# Minibinder substitutions against a Sphingomonadales pyrophosphokinase

The target was 2-amino-4-hydroxy-6-hydroxymethyldihydropteridine pyrophosphokinase from Sphingomonadales, possibly just one domain of it.

Target sequence: MPHPHHGRPAHVVRAALIALDLCTLPVTAAAPIMASAPVGPSRRRYANCAALIETTLCPDALLDRLHAIEASFGRNRLGQRWRARTLDLDIILWSGGIHRTRRLTIPHPAYAGRDFVLGPALRIAPHWRDPKTCLCVKHAHARLTRRARLPKAPPPHA

Starting binder: QSEAERALDRFAADFDFPPDSPFVRRTKRLIRANPGDPDVYEALKIFLYNLYLANGGDPADFDAYWRDLQ

In silico complex, binder last:
């Protein structure tokens, strides 16, 4: 079972998972929510998760529903759009295969290079096969992390 | 009855959702299973905001409307 996380970004992600379920996009599996410490000059904290949802919506209609949820998290008390996103919902893979429109590309074009996507996805769908590469999530993750695990060059110190 | 349940009931009345509808019953079960859960409360607010907009609600008025539901 995932451990509860007390940071605001993790609460946003959990609220989003519940909102998906209420909006008739039932979450059938969710990875543990992974929070990060603040890094860099922004000092912004992040939380990441991957979820499986079940829907009969076509990909562009699903995208519209996800955008409505994102917008709900981004609005201030006057209904104006926030300058920075609080929640980012991306479609990574789809059981229908490949989808390509001006608005949406599935498989997501950058997912295989992002550990913050593949790591959580590995937890819930390790065998889900990419229809373009024929690699499953487990293989894509192993490929990504193998490069990160290469030995560092010998120390340059004399 | 929690604030979340009270808000849901009043919203349903305002927008003519039957109190025994599958949406209302399912949502009440979720609220009751998670008493005092701020993430459930936030998710409910987001869900009802989207229904409010879909039924012609003015986004500028939602915060006041939400406050009056409780």
């Amino acid at each position: 079972m995932p451990h509860p996380h007390h940071g605001r970004p993790a609460h946003v992600v959990r609220a989003a998972l519940i909102a998906l379920d209420l909006c008739t996009l039932p979450v059938t599996a969710a990875a543990p929510i992974m929070a990060s410490a603040p890094v860099g000059p922004s000092r912004r904290r992040y939380a990441n998760c991957a979820a499986l949802i079940e829907t009969t919506l076509c990909p562009d209609a699903l995208l519209d529903r996800l955008h409505a949820i994102e917008a709900s998290f981004g609005r201030n008390r006057l209904g104006q759009r926030w300058r920075a996103r609080t929640l980012d919902l991306d479609i990574i893979l789809w059981s229908g295969g490949i989808h390509r429109t001006r608005r949406l590309t599935i498989p997501h074009p950058a997912y295989a290079g992002r550990d913050f996507v593949l790591g959580p996805a590995l937890r819930i769908a390790p065998h889900w096969r990419d229809p373009k590469t024929c690699l499953c999530v487990k293989h894509a993750h192993a490929r990504l992390t193998r490069r990160a695990r290469l030995p560092k060059a010998p120390p340059p110190h004399a | 009855q929690s604030e979340a349940e009270r808000a849901l009931d009043r919203f349903a009345a305002d927008f003519d959702f039957p109190p025994d509808s599958p949406f209302v019953r399912r949502t009440k079960r979720l609220i009751r299973a998670n008493p005092g859960d701020p993430d459930v409360y936030e998710a409910l607010k987001i869900f009802l905001y989207n229904l409010y907009l879909a039924n012609g609600g003015d986004p500028a008025d939602f915060d006041a409307y939400w406050r009056d539901l409780q």

Every structure and every effect on binding described here was a computational prediction, not a measurement.

## Helix 3 and the target surface around Ser72

Swapped into the starting design, my first template, A43M and I46V were predicted to impair binding. In the binder's helix 3, Ala43 had rested against target Ile18 and Ala19, and Ile46 against target Ser72 and Phe73. The variant could not be placed reliably on the target. Methionine may have been too big for an alanine's space, but this pair alone could not show which substitution was responsible.

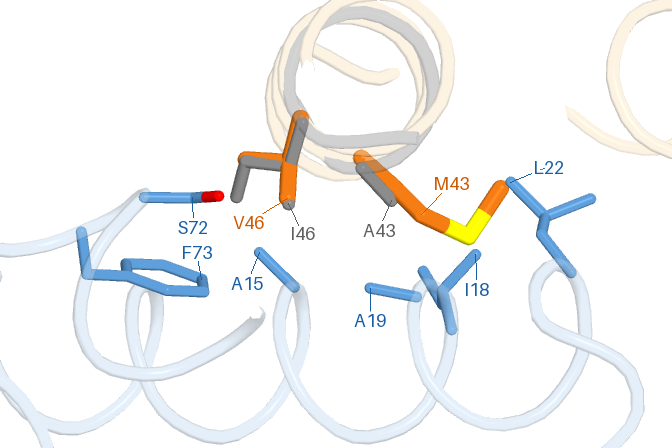
A43M and I46V overlaid on the template's pose near target Ile18, Ala19, Ser72 and Phe73, with old side chains gray, new ones orange and target residues blue. In every panel, a dashed line is a polar contact in that particular model; the description keeps to bonds found in a majority of the models.

The binder bearing Y49R and N50F was predicted to engage the target about as tightly as the template. Tyr49 had leaned on target Arg75, and Arg49 put a like charge beside it. Phe50 traded Asn50's hydrogen bond to target Ser72 for packing against target Cys23, Ala68 and Ile69. Gains and losses may have cancelled, and the template stayed.

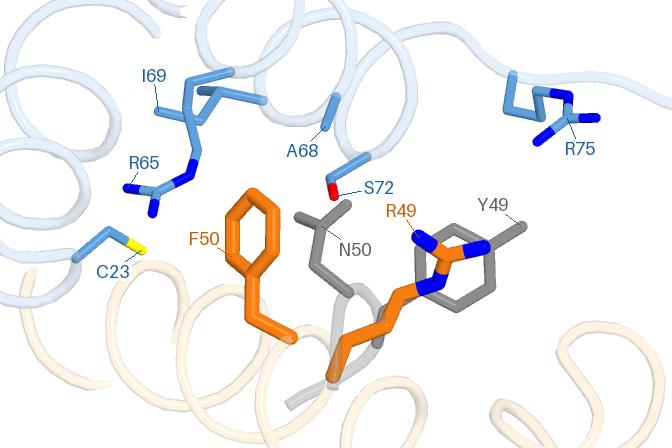
Y49R and N50F with target Cys23, Ala68, Ile69, Ser72 and Arg75.

For this binder, N50Q helped predicted binding a great deal. Glutamine kept the hydrogen bond to target Ser72, added one to the backbone of target Ala68, and lay against that alanine too. It carries the same amide as asparagine on a chain one methylene longer, which probably supplied the reach. This variant became the template.

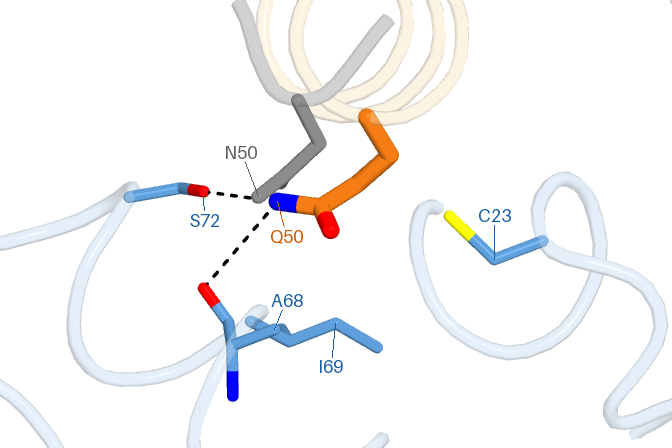
N50Q with target Cys23, Ala68, Ile69 and Ser72.

## The aspartates facing target Arg14

Here's my read on D39E: a large predicted loss in affinity. Near the start of the binder's helix 3, Asp39 had formed a salt bridge with target Arg14 and a hydrogen bond with target His11, while nestling against both and Ala15. The glutamate variant had no dependable binding geometry. Since the charge was unchanged, I suspected that the longer side chain did not fit.

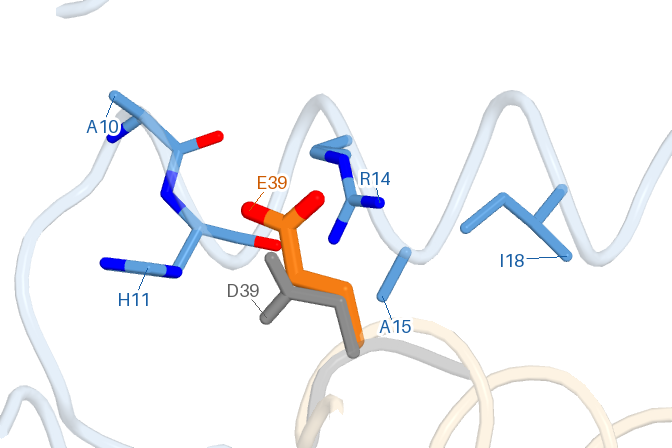
D39E overlaid on the template's pose near target His11, Arg14 and Ala15.

The complex with the binder bearing D37V was expected to be far looser than with the template. Asp37, in the loop before helix 3, had also paired with target Arg14. Valine cannot form a salt bridge, and the variant's position on the target became uncertain. Apparently Asp39 could not hold this end alone.

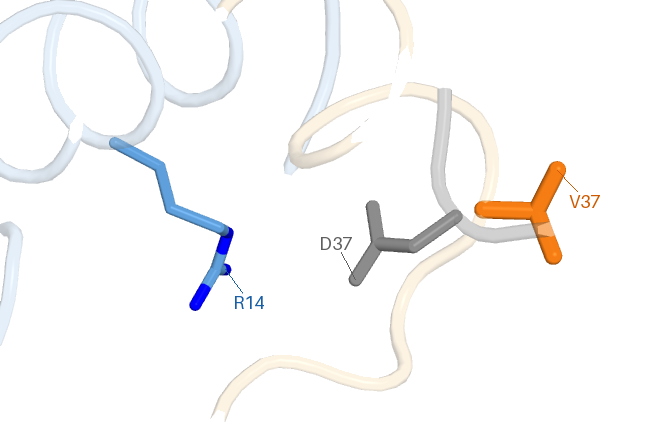
D37V with target Arg14.

## Helices 2 and 3, from target Leu22 to Arg75

The T27S change seemed to do little to predicted binding. Thr27 in helix 2 had pressed against target Leu22, whereas serine, one methyl group smaller, only grazed it. That contact presumably contributed little, and threonine stayed.

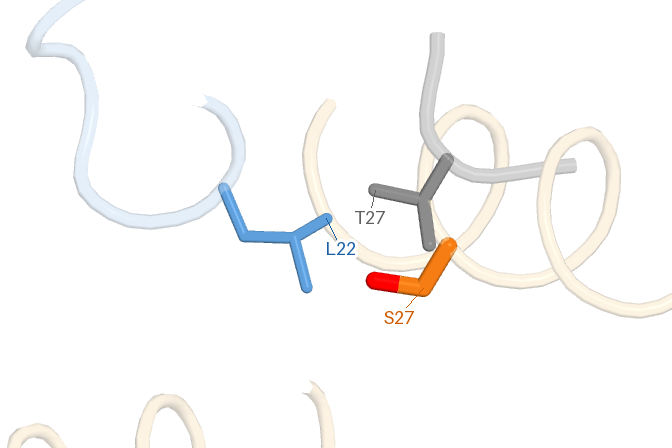
T27S with target Leu22.

Swapped into the template alone, I46V boosted predicted binding. Valine touched the same target residues as isoleucine had: Ala19, Ser72 and Phe73. The contacts therefore did not explain the gain, though a smaller hydrophobic group may have seated more comfortably. The result also cast suspicion on A43M in the first variant, with the caveat that the background had differed. Val46 was carried forward.

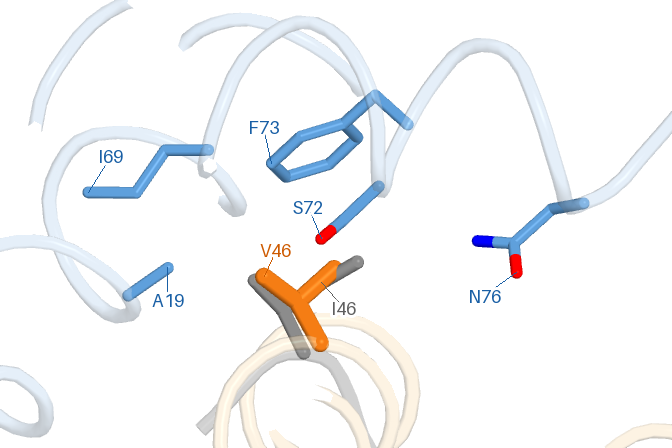
I46V with target Ala19, Ser72 and Phe73.

The binder bearing Y49W was predicted to engage the target less tightly than the template. By then Tyr49 lay against target Ser72 and Arg75 and hydrogen-bonded to Arg75. Tryptophan touched both residues but bonded to Ser72 instead. Meanwhile, the binder's Gln50 lost its own bond to Ser72 and its packing against target Ala68. My inference was that the larger ring disturbed a valuable neighbor, and tyrosine stayed.

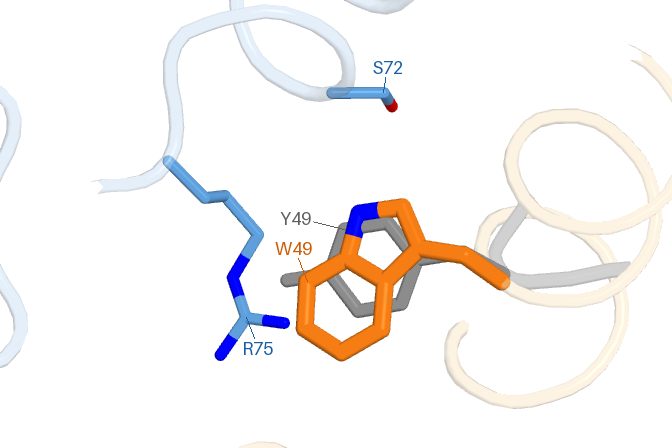
Y49W with target Ser72 and Arg75.

For this binder, A33R together with K45R helped predicted binding. Position 33 in helix 2 had no lasting contact with the target as either residue. In helix 3, Lys45 had rested on target Asn76, while Arg45 hydrogen-bonded to the backbone of target Ser72. Arginine's guanidinium is a good donor for backbone carbonyls, making that a plausible explanation, but neither substitution was tested alone. Both entered the template.

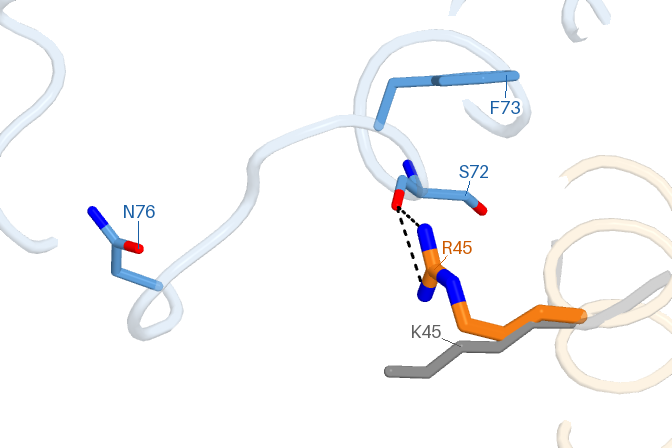
K45R with target Ser72, Phe73 and Asn76.

Here's my read on L30V: probably no real difference in predicted affinity. Both leucine and valine at this helix 2 position touched target Leu22, so the shorter hydrophobic side chain apparently sufficed. The template kept Leu30.

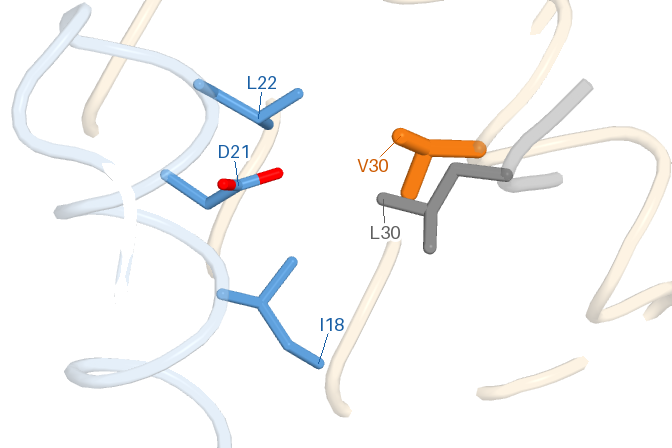
L30V with target Ile18, Asp21 and Leu22.

## The binder face over target His11 to Cys23

With D39E tried on the updated template, the complex was again expected to be far looser. Asp39 had still been engaging target His11, Arg14 and Ala15, and the glutamate variant again lacked a convincing docking position. The gains elsewhere had evidently not made this site more forgiving.

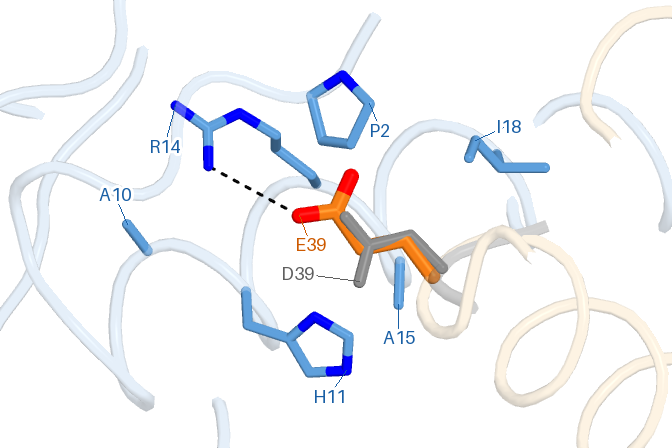
D39E with target His11, Arg14 and Ala15.

The R26Y and A43F pair seemed to hurt predicted binding badly. Arg26 in helix 2, initially salt-bridged to target Asp21, only brushed target Leu22 in this template, while Ala43 still sat against target Ile18 and Ala19. No trustworthy complex emerged. Both variants with a bulky residue at 43 had now lost their footing, which suggested crowding, although each carried a second substitution.

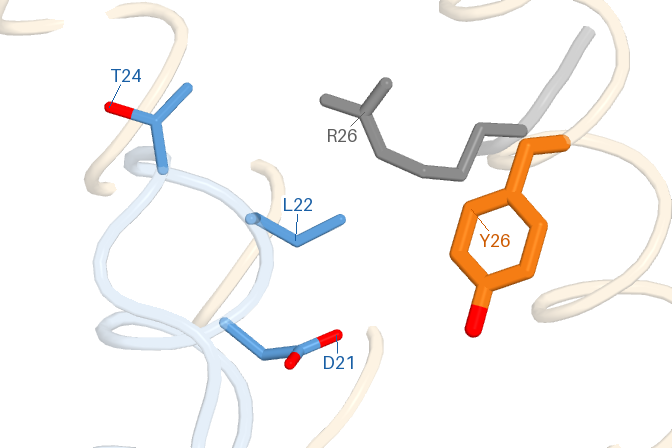
R26Y overlaid on the template's pose near target Asp21, Leu22 and Thr24.

Swapped in together, L30V and F47M boosted predicted binding. Val30 still touched target Leu22, and Met47 in helix 3 covered target Leu22 and Cys23 as Phe47 had. The binder's Arg26 also gained a hydrogen bond to the Leu22 backbone. Because L30V alone had been neutral on this same template, F47M was the likely driver, perhaps in concert with it. Flexible methionine may have fitted this patch better than a rigid ring. Both were carried forward.

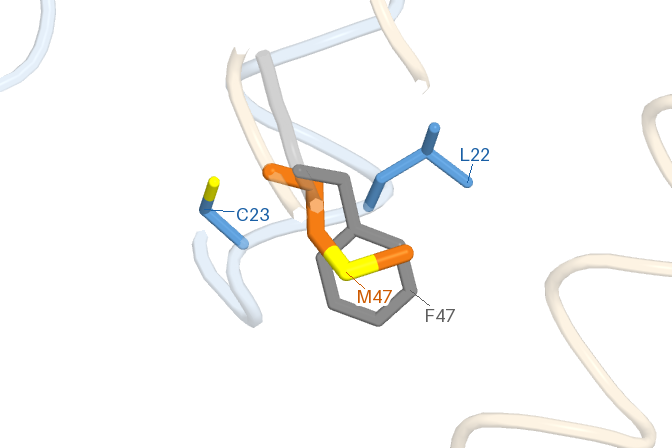
F47M with target Leu22 and Cys23.

The binder bearing D37P and V46I was predicted to engage the target far less tightly than the template. Proline removed the charge that Asp37 had offered target Arg14, and isoleucine restored bulk where Val46 had met target Ala19, Ser72 and Phe73. The binding mode became uncertain. Earlier templates had docked with Ile46, and D37V alone had been very costly, so I mainly suspected the missing aspartate.

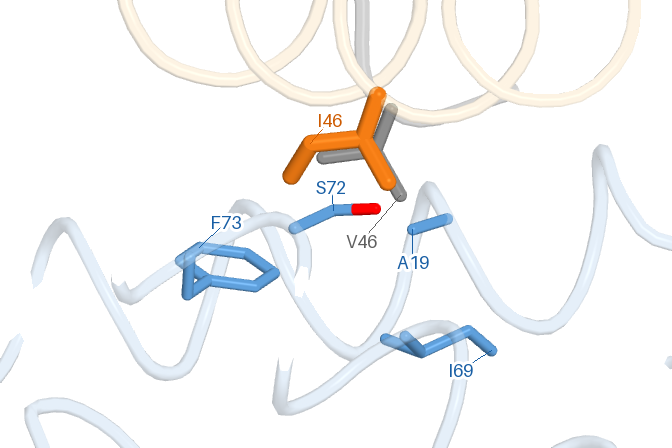
V46I with target Ala19, Ile69, Ser72 and Phe73.

For this binder, T27A was essentially binding-neutral in the prediction. Like serine before it, alanine scarcely reached target Leu22, where Thr27 had made proper contact. The binder's Arg67 also came close to the like-charged target Arg77, with no evident net cost. Thr27 stayed.

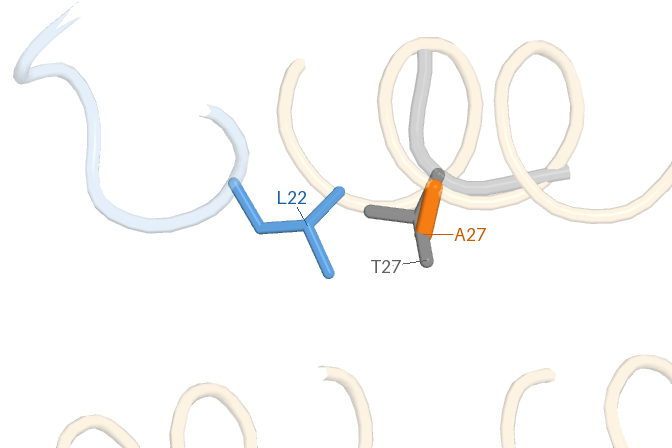
T27A with target Leu22.

## Binder positions away from the contact surface

Here's my read on E3R with D16G: probably no real change in predicted affinity. Neither position 3 in helix 1 nor position 16 in a loop held a persistent target contact before or after. That likely explained why a sizable shift in net charge mattered so little. Neither substitution was kept.

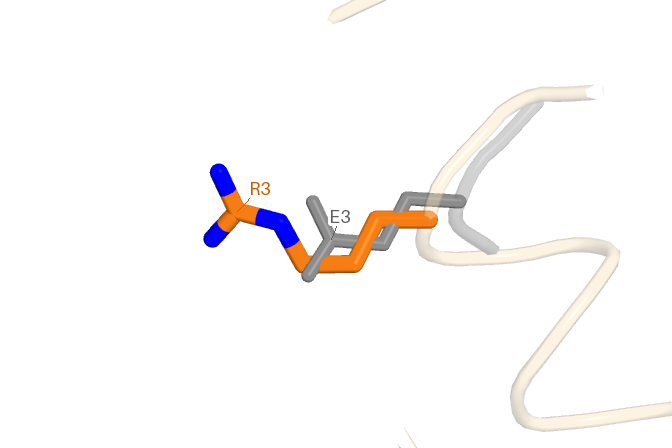
E3R, with no target residue close enough to be drawn.

The complex with the binder bearing D68S was expected to be much the same as with the template. Position 68 in helix 4 made no stable target contact as aspartate or serine, so there was presumably little to gain or lose. The template was unchanged.

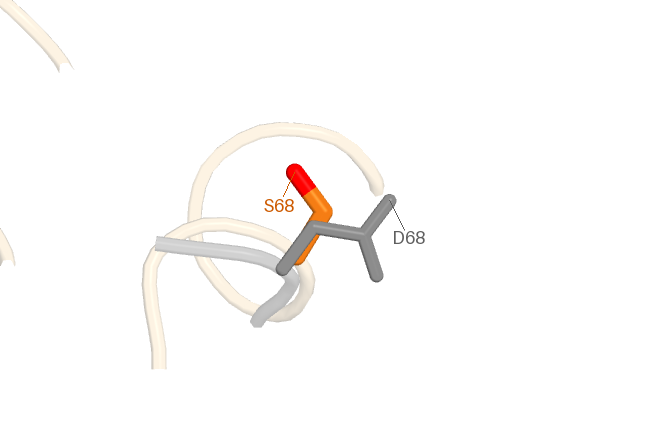
D68S, with no target residue close enough to be drawn.

## The sites at target Arg14 and Arg75

The D39F and D63E pair seemed to hurt predicted binding severely. Asp39 had been bonded to target His11 and Arg14, and Asp63 in helix 4 had formed a salt bridge with target Arg75. The variant could not be docked with any certainty. A large, uncharged ring at 39 looked the likelier cause, given how poorly glutamate had fared there, but the effect of D63E was never isolated.

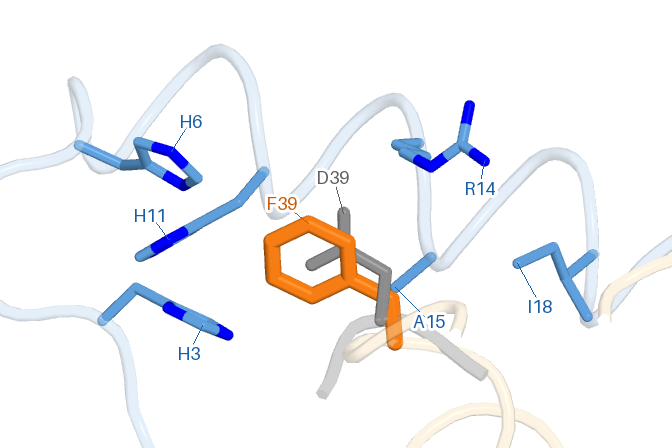
D39F with target His11, Arg14, Ala15 and Ile18.

Swapped into the template, D39P impaired predicted binding, though less drastically than the other variants at this position. Proline still fitted against target His11, Arg14 and Ala15, but lost aspartate's hydrogen bond and salt bridge. New packing of the binder's Val40 against target Ile18, and of its Ala43 against target Ala15, did not make up the difference. I inferred that a compact residue preserved the fit, while aspartate added the polar bonds as well. Asp39 stayed.

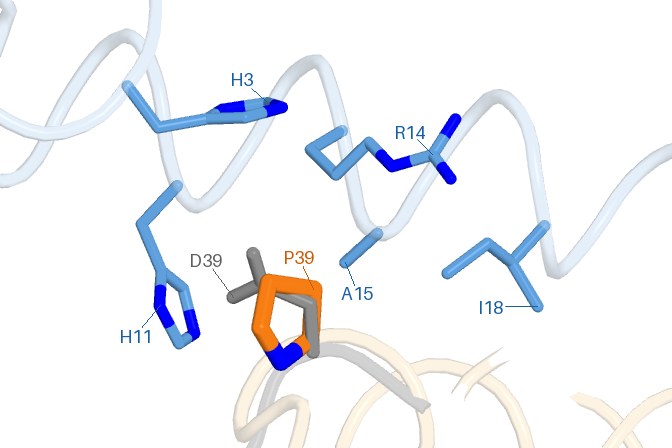
D39P with target His11, Arg14, Ala15 and Ile18.

## What the predictions favored for this target

The best design was the template carrying L30V, A33R, K45R, I46V, F47M and N50Q. Its interface was modelled with confidence, and it was predicted to bind far better than the starting design.

Final binder: QSEAERALDRFAADFDFPPDSPFVRRTKRVIRRNPGDPDVYEALRVMLYQLYLANGGDPADFDAYWRDLQ

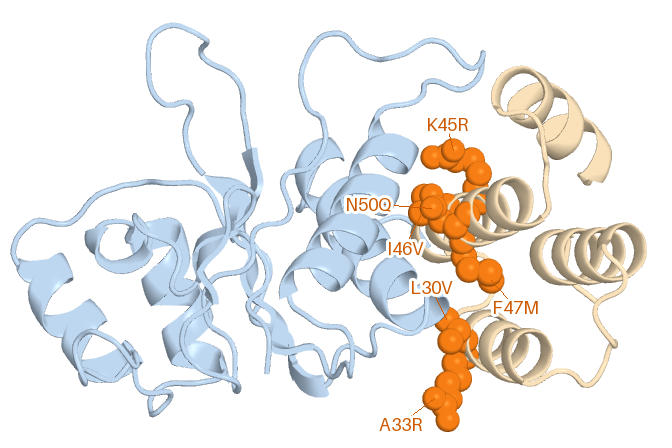
The whole final complex, with the target pale blue, the binder pale orange and the side chains that differ from the start shown as orange spheres.

The predictions favored a binder whose helix 3 carried most of the interface, anchored at one end by Asp37 and Asp39. Both paired with target Arg14, and Asp39 also bonded to target His11. Position 39 appeared to need both short reach and negative charge.

Across the middle, they favored small or flexible hydrophobic side chains: Ala43 against target Ile18 and Ala19, Val46 against target Ala19, Ser72 and Phe73, and Met47 against target Leu22 and Cys23. From helix 2, Arg26 bonded to the backbone of target Asp21 and Leu22, while positions 27 and 30 tolerated smaller residues.

At the far end, they favored well-placed polar groups. The clearest was Gln50, reaching target Ala68 and Ser72. Tyr49 and Asp63 engaged target Arg75, and Arg45 bonded to the backbone of target Ser72, although its own contribution remained uncertain.

The things to avoid, by these predictions, were replacing either aspartate at target Arg14 (even with glutamate at 39), putting tryptophan at 49 beside Gln50, and probably adding bulk at 43.